Biochemist: Which surface does this 68-residue minibinder cover on its target, a bacterial YbhB/YbcL family Raf kinase inhibitor-like protein?

Target sequence: MKLIRMTMPLLTATLLLIFCSSCSKKDEIRPLTQGGVMKLSCSAFADGEKIPVEFAKLGENRIPPLEIAGVPDGTKTLAIIVHDPDAPMPGGFYHWTLWNIPPETTSIGTGNLPAGAVEGETSWGTSGYNGPQPPFGTHRYIFYLYALNTDLNLPADSNVKELKAAMKEHVLEITSLTGKFAAKDNP

Starting binder: DIEENKENYPEFKEIMEDWLEKDYPDDKKAHELWKEFLSKAEKDIGGFKDYATEFMTKMKDLGYVPEF

Backbone model:
């Protein structure tokens, strides 16, 4: 009657390593170094969490309170690019660009743009921050922070393609902060 | 995913129609492109994301400013 408890422990190591498909974008910028400690954070939302409606386009459209730490030695300027890769557009949608940020900068937010920093043309066709407004589903809004070994001689209102080309070969370190926003949360 | 598309299509439709009514209420070309999208998505919900991308790309290429 019942129960040989020779359980083979399922130590069948499922070393079934799913090959991670490389869905990286063709214009991805590679840093000159690896393994830095630079951080971009926000007091209003944690990495991977919901962006409060205050920072959304149909909300108050404020720049989130960004905090910067661990900027590497040799940094001349910082840059920010905000990207929605989930937008129904080839290459996604760019919500903000900012460059020539002084390397000692520790905070950025509404009414607190660093002296000398320059805003560029976004996918809106205008310059400046425009918050999330996804047309369906829940989208990622990735705030990239770049540490550069140069300043950039770009006109104001230069587009994201021009910005990325100017940053190429000058990036010491990259970090990011991801927020999420759902179409159902549009006011 | 067909079930995800079925959930997202009505949401997209509402948002886009509000945008077109606000910003381009009498624009025949914008509404023609929108009707083309509707026809495709209603016949094949599995293609919803591709049709949405096509619509949004055509709108942007013709100078209609997206609000996203």
């Amino acid at each position: 009657m019942k129960l040989i408890r020779m359980t083979m422990p399922l130590l069948t190591a499922t070393l079934l390593l799913i090959f991670c498909s490389s869905c990286s974008k063709k214009d991805e910028i590679r840093p000159l170094t690896q393994g830095g400690v630079m951080k971009l954070s926000c007091s209003a939302f944690a990495d991977g969490e919901k962006i409060p409606v205050e920072f959304a386009k149909l909300g108050e459209n404020r720049i989130p309170p960004l905090e910067i730490a661990g900027v590497p030695d040799g940094t001349k300027t910082l840059a920010i690019i905000v990207h929605d890769p989930d937008a129904p557009m080839p290459g996604g949608f760019y919500h903000w660009t900012l460059w020539n940020i002084p390397p000692e900068t520790t905070s950025i937010g509404t009414g607190n743009l660093p002296a000398g920093a320059v805003e560029g043309e976004t996918s809106w066709g205008t310059s400046g921050y425009n918050g999330p407004q996804p047309p369906f589903g829940t989208h990622r809004y990735i705030f990239y922070l770049y540490a550069l070994n140069t300043d950039l001689n770009l006109p104001a209102d230069s587009n994201v393609k021009e910005l990325k080309a100017a940053m190429k070969e000058h990036v010491l370190e990259i970090t990011s902060l991801t927020g999420k926003f759902a179409a159902k949360d549009n006011p | 995913d067909i079930e995800e598309n079925k959930e997202n299509y009505p949401e997209f439709k509402e948002i886009m129609e509000d945008w077109l009514e606000k910003d381009y209420p009498d624009d025949k070309k914008a509404h023609e492109l929108w009707k083309e999208f509707l026809s495709k998505a209603e016949k094949d919900i599995g293609g919803f994301k591709d049709y949405a991308t096509e619509f949004m790309t055509k709108m942007k290429d013709l100078g209609y400013v997206p609000e996203f």

Structural biologist: Mostly loops rich in proline and aromatic residues. The binder's first helix lies against the target's Pro135 and Phe136, its third helix covers Pro88, Met89 and Pro90, and its tail reaches Trp124 and Gln133. All structures and binding effects here are computed predictions, not measurements.

Biochemist: What does E67S do in the binder's tail?

Structural biologist: It is predicted to stabilize the complex. Glu67 rests against the target's Trp124 and Gln133, while serine keeps only Trp124, and binder Glu11 loses a hydrogen bond to the target's Lys184 backbone. These losses don't explain the gain, but the variant becomes the template for further mutations.

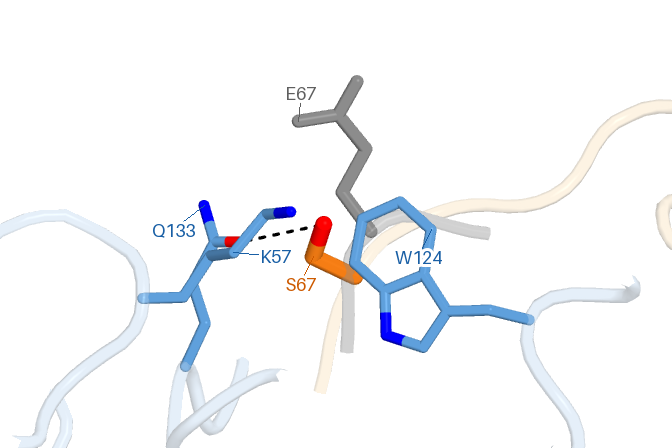
E67S, with the old side chain gray, the new one orange, and target Lys57, Trp124 and Gln133 blue. These views use one predicted model apiece and draw its polar contacts as dashes; the discussion ignores those that don't recur across predictions.

Biochemist: And E11K, in the first helix?

Structural biologist: That variant is expected to be a much weaker binder. Glu11 contacts the target's Phe136 and Ala183 and hydrogen-bonds to the Gly137 backbone. With lysine, the binder cannot be placed reliably, perhaps because lysine's charged amine cannot accept that bond.

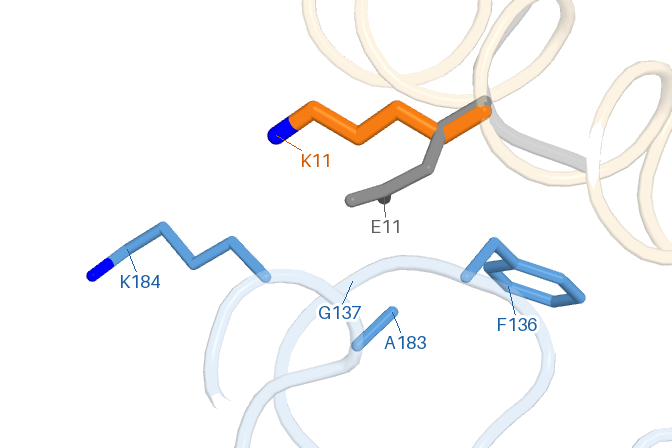
E11K laid onto the template's pose, with target Phe136, Gly137, Ala183 and Lys184.

Biochemist: What about F48K, in the third helix?

Structural biologist: It is predicted to be very damaging. Phe48 lies against the target's Phe136, and lysine leaves no convincing binding mode. Replacing an aromatic partner with a flexible, charged chain probably undoes that hydrophobic contact.

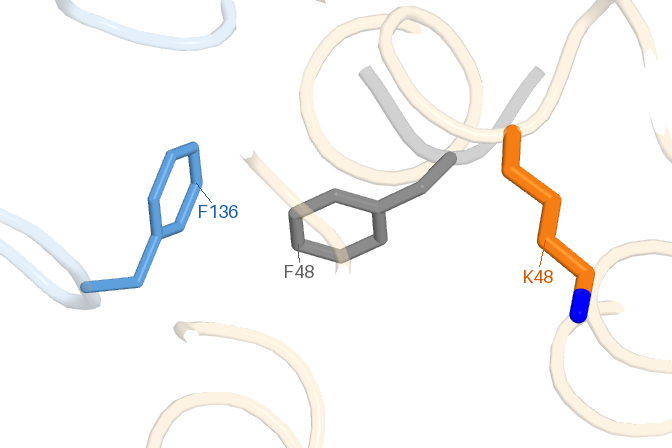
F48K laid onto the template's pose, with target Phe136.

Biochemist: How does F68W fare at the tail's tip?

Structural biologist: It is predicted to destabilize the complex. In the template, Phe68 nestles among the target's Ala87, Pro88, Met89, Phe93 and Pro135, with a backbone-to-backbone hydrogen bond to Gln133. Tryptophan, possibly too bulky there, gives these up to lie against Trp124 and Gln133. A new contact between binder Thr57 and target Pro90 apparently doesn't compensate.

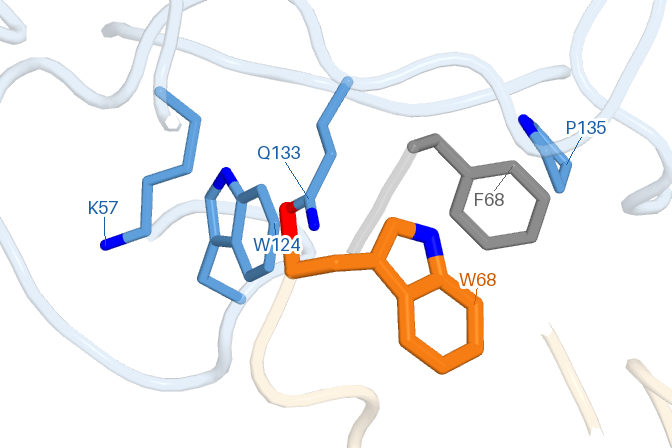
F68W with the old binder laid onto the new pose, near target Lys57, Trp124, Gln133 and Pro135.

Biochemist: What happens with F48Q?

Structural biologist: A far weaker binder is expected. Its position on the target becomes uncertain. Glutamine is neutral, but its polar amide is presumably a poor substitute for the ring against the target's Phe136.

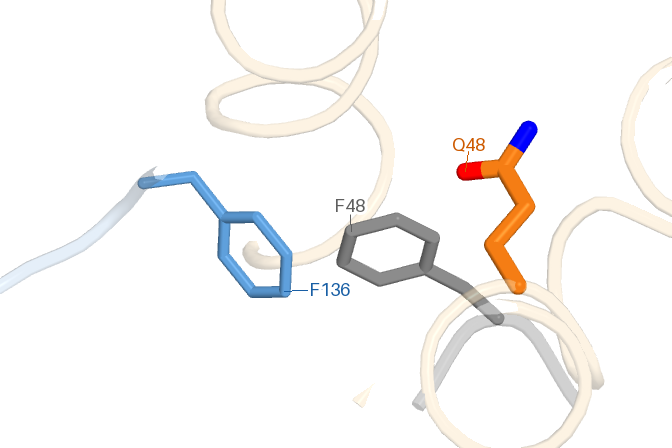
F48Q beside target Phe136.

Biochemist: And E11V?

Structural biologist: It is predicted to destabilize the complex severely, and no dependable arrangement emerges. Valine offers nonpolar surface for the target's Phe136 and Ala183, but its side chain cannot hydrogen-bond to Gly137. Together with lysine, this suggests that glutamate's reach and carboxylate matter.

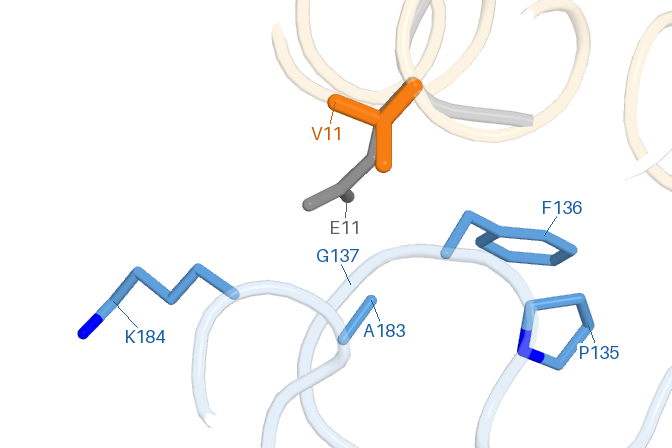
E11V laid onto the template's pose, with target Phe136, Gly137, Ala183 and Lys184.

Biochemist: What does P66F do in the tail?

Structural biologist: It is predicted to be highly damaging. Pro66 only grazes the target's Phe93, and phenylalanine adds just a brush with Trp124. Meanwhile, binder Glu11 loses its packing against target Phe136 and Ala183, and binder Ile15 loses target Pro135. Proline's rigidity may help seat the whole binder.

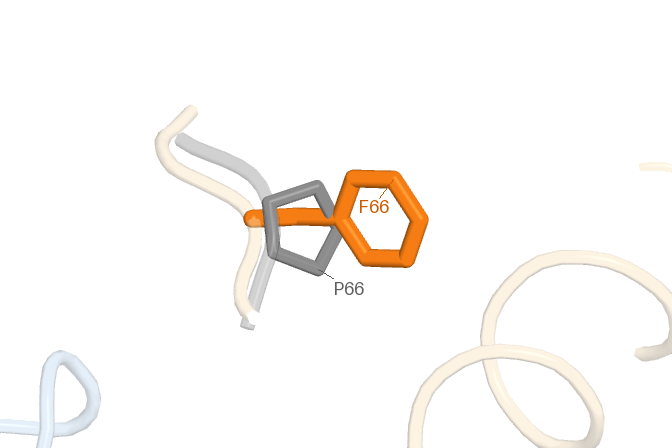
P66F, with no target residue close enough to be drawn.

Biochemist: And T57F, in the third helix?

Structural biologist: This is expected to be a much weaker binder. Thr57 skims the target's Met89 and Pro90, and with phenylalanine the docking is unresolved. There may be no room for a large ring.

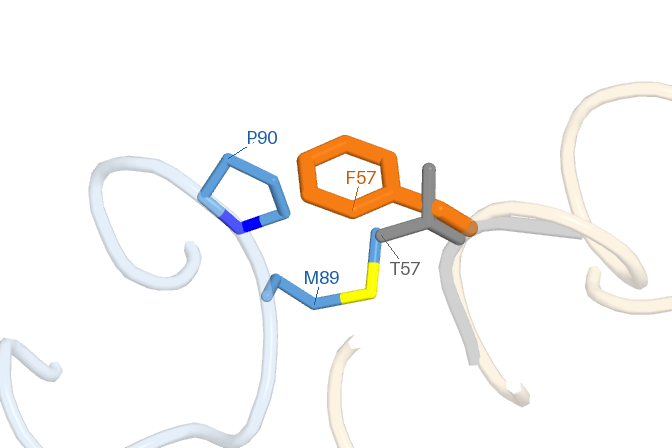
T57F laid onto the template's pose, with target Met89 and Pro90.

Biochemist: What about K60T, a turn further along?

Structural biologist: It is predicted to destabilize the complex greatly. Both lysine and threonine contact the target's Met89, and binder Thr57 gains target Pro90, so the contacts don't account for it. Threonine's lower helix propensity might contribute.

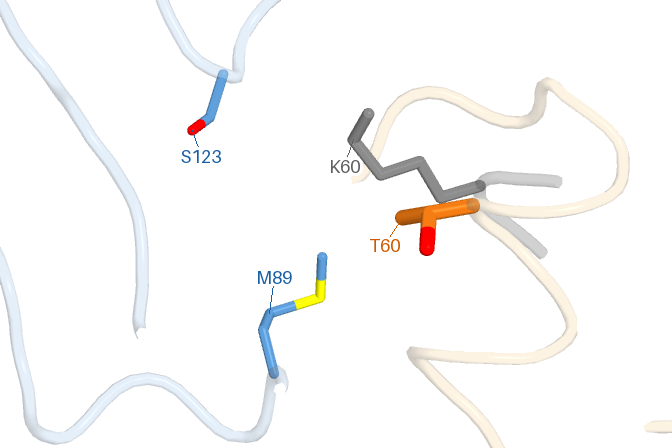
K60T near target Met89 and Ser123.

Biochemist: How does F48A compare with the template?

Structural biologist: It is predicted to be severely damaging, leaving no well-defined complex. Alanine suits helices and adds no polarity, so the likely cost is the missing ring against the target's Phe136.

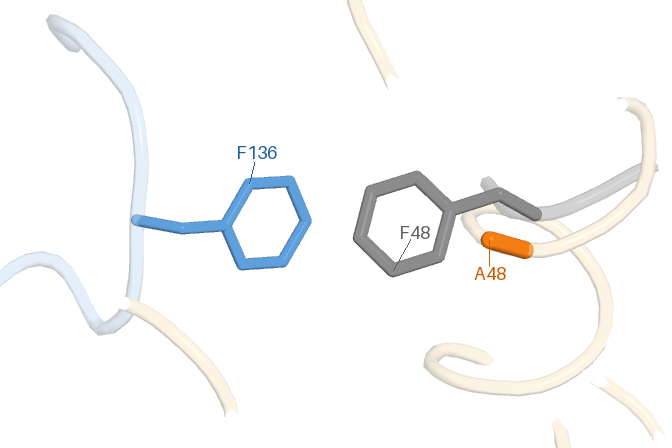
F48A beside target Phe136.

Biochemist: And M56N, in the same helix?

Structural biologist: A weaker binder is expected. Met56 lightly touches the target's Pro88, Met89 and Pro135. Asparagine hydrogen-bonds to the Pro88 backbone and sits against Met89, but binder Glu11 loses target Ala183. The local gain may come at the expense of fit elsewhere.

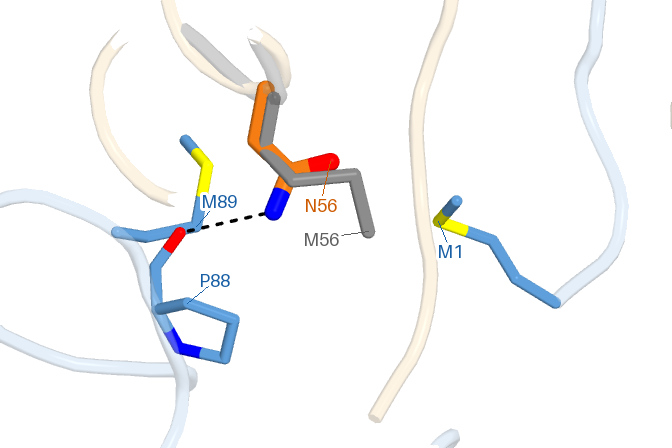
M56N with the old binder laid onto the new pose, near target Pro88 and Met89.

Biochemist: What does M56W do?

Structural biologist: It is predicted to destabilize the complex sharply. The binder has no clear placement, plausibly because a rigid indole cannot fit where flexible methionine borders the target's Pro88, Met89 and Pro135.

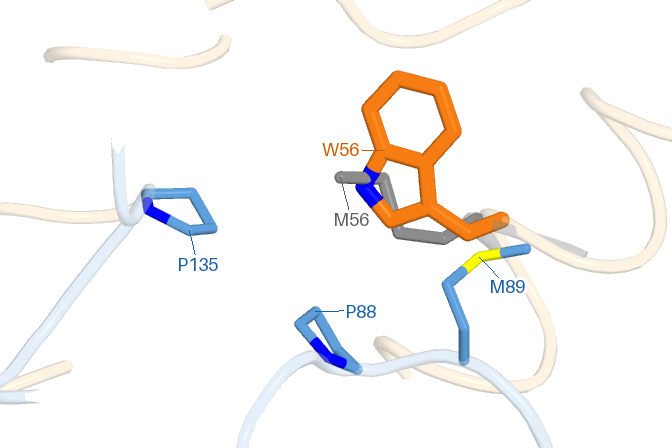
M56W laid onto the template's pose, with target Pro88, Met89 and Pro135.

Biochemist: And M56D?

Structural biologist: It is predicted to be very damaging, with the binding geometry again uncertain. Aspartate would bring charge into methionine's nonpolar surroundings and, unlike asparagine, cannot donate a hydrogen bond to the target's Pro88 backbone. That may explain the larger penalty.

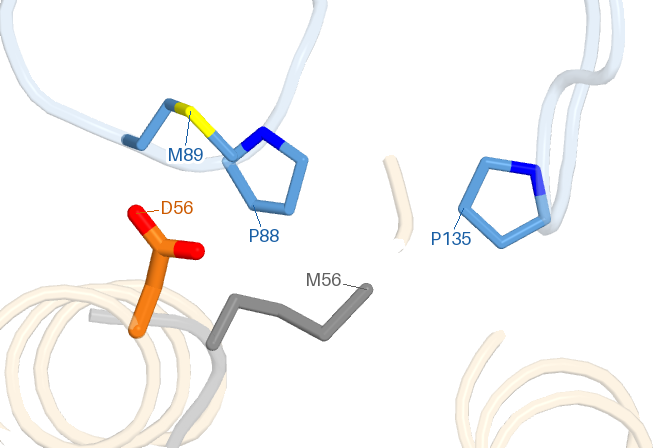
M56D near target Pro88, Met89 and Pro135.

Biochemist: What happens with F68Q?

Structural biologist: This variant is expected to be a stronger binder and becomes the template. Glutamine gives up the ring's contacts with the target's Ala87, Pro88, Met89 and Pro135, but keeps Phe93 and the Gln133 backbone bond, and its own backbone gains a hydrogen bond to Tyr141. Binder Glu11 and Lys60 also regain bonds to the backbones of target Lys184 and Ser123, respectively. Better polar pairing seems to outweigh the lost packing.

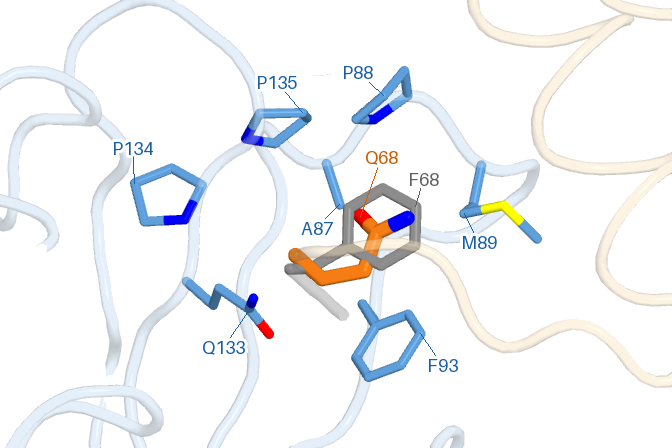
F68Q among target Ala87, Pro88, Met89, Phe93, Gln133 and Pro135.

Biochemist: And K60Q on that template?

Structural biologist: It is predicted to destabilize the complex substantially. Lys60 lies along the target's Met89 and bonds to the Ser123 backbone, whereas glutamine holds no lasting contact. The binder shifts, and its Gln68 loses the bond to target Tyr141. Lysine's length and amine probably help hold this region in place.

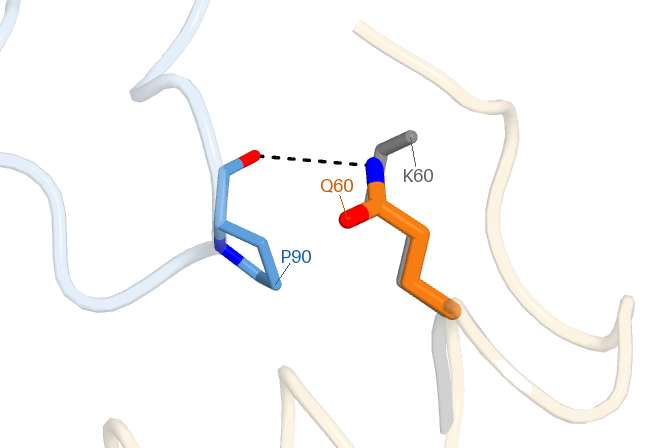
K60Q with the old binder laid onto the new pose, near target Pro90.

Biochemist: What about F48Y?

Structural biologist: It is expected to give a far weaker binder, with no trustworthy placement. Tyrosine retains a ring for the target's Phe136, so the added hydroxyl may clash or be buried without a partner.

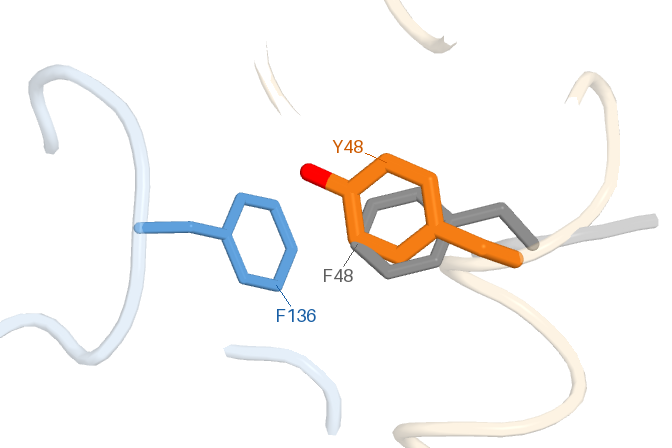
F48Y laid onto the template's pose, with target Phe136.

Biochemist: How does S67Y fare?

Structural biologist: It is predicted to be advantageous and is carried forward. In the template, Ser67 now contacts only the target's Gln133, while tyrosine spreads across Leu58, Gln133, Pro134 and Pro135. Binder Lys60 also gains target Phe93. Aromatic rings sit well against proline and leucine, a likely source of the benefit.

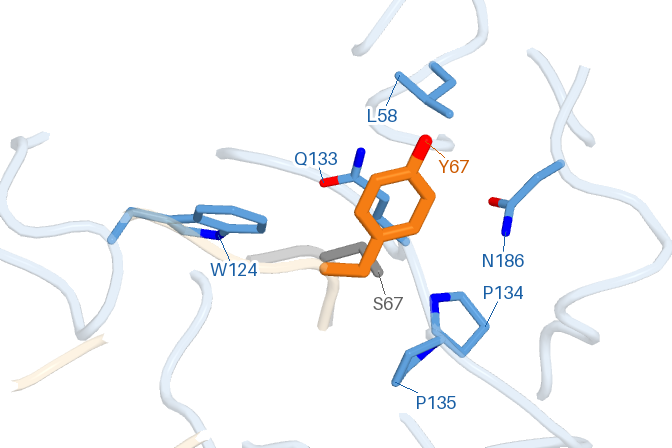
S67Y near target Leu58, Trp124, Gln133, Pro134 and Pro135.

Biochemist: And Y67R?

Structural biologist: It is predicted to destabilize the complex, so tyrosine stays. Arginine keeps only the target's Gln133, and binder Lys60 loses target Phe93, although binder Gln68 picks up target Ala87. A long, charged chain apparently covers this patch less well than a ring.

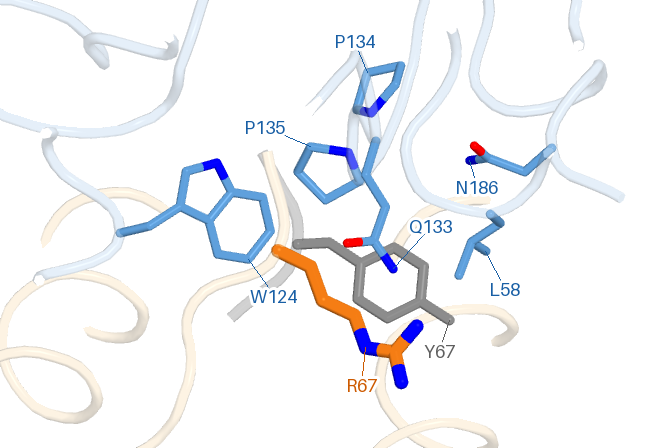
Y67R near target Leu58, Trp124, Gln133, Pro134 and Pro135.

Biochemist: Which design comes out best overall?

Structural biologist: The one carrying E67Y+F68Q relative to the start. It is expected to be a much stronger binder than the starting design, and its interface is modelled with confidence.

Final binder: DIEENKENYPEFKEIMEDWLEKDYPDDKKAHELWKEFLSKAEKDIGGFKDYATEFMTKMKDLGYVPYQ

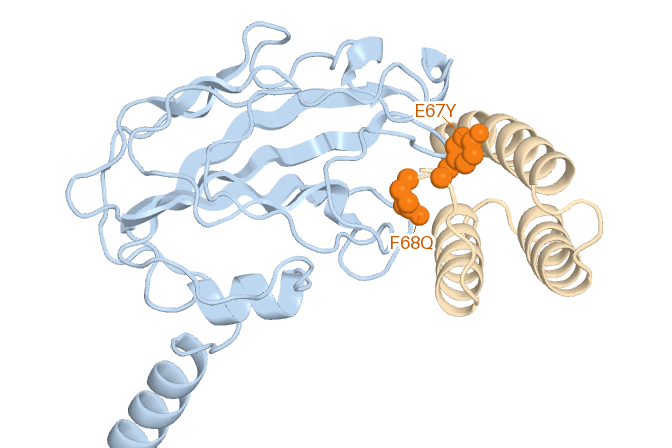
The whole final complex, with the target pale blue, the binder pale orange and the side chains that differ from the start as orange spheres.

Biochemist: So what does this target want from a binder?

Structural biologist: The predictions favor nonpolar cover for its loops, secured by hydrogen bonds to their backbones. Around the target's Phe136, that means phenylalanine at binder position 48 and glutamate at 11, bonding to target Gly137 and Lys184. Around the target's Pro88 and Met89, they favor flexible methionine at 56, compact threonine at 57 and long lysine at 60. In the tail, they prefer proline at 66, tyrosine at 67 against the target's leucine and prolines, and glutamine at 68.

They disfavor lysine or valine at 11, smaller or more polar residues at 48, even tyrosine, shorter polar residues at 56 or 60, and arginine in place of Tyr67. Large rings at 56, 57, 66 and 68 are also disfavored: among the positions tried, adding a ring is predicted to help only at 67.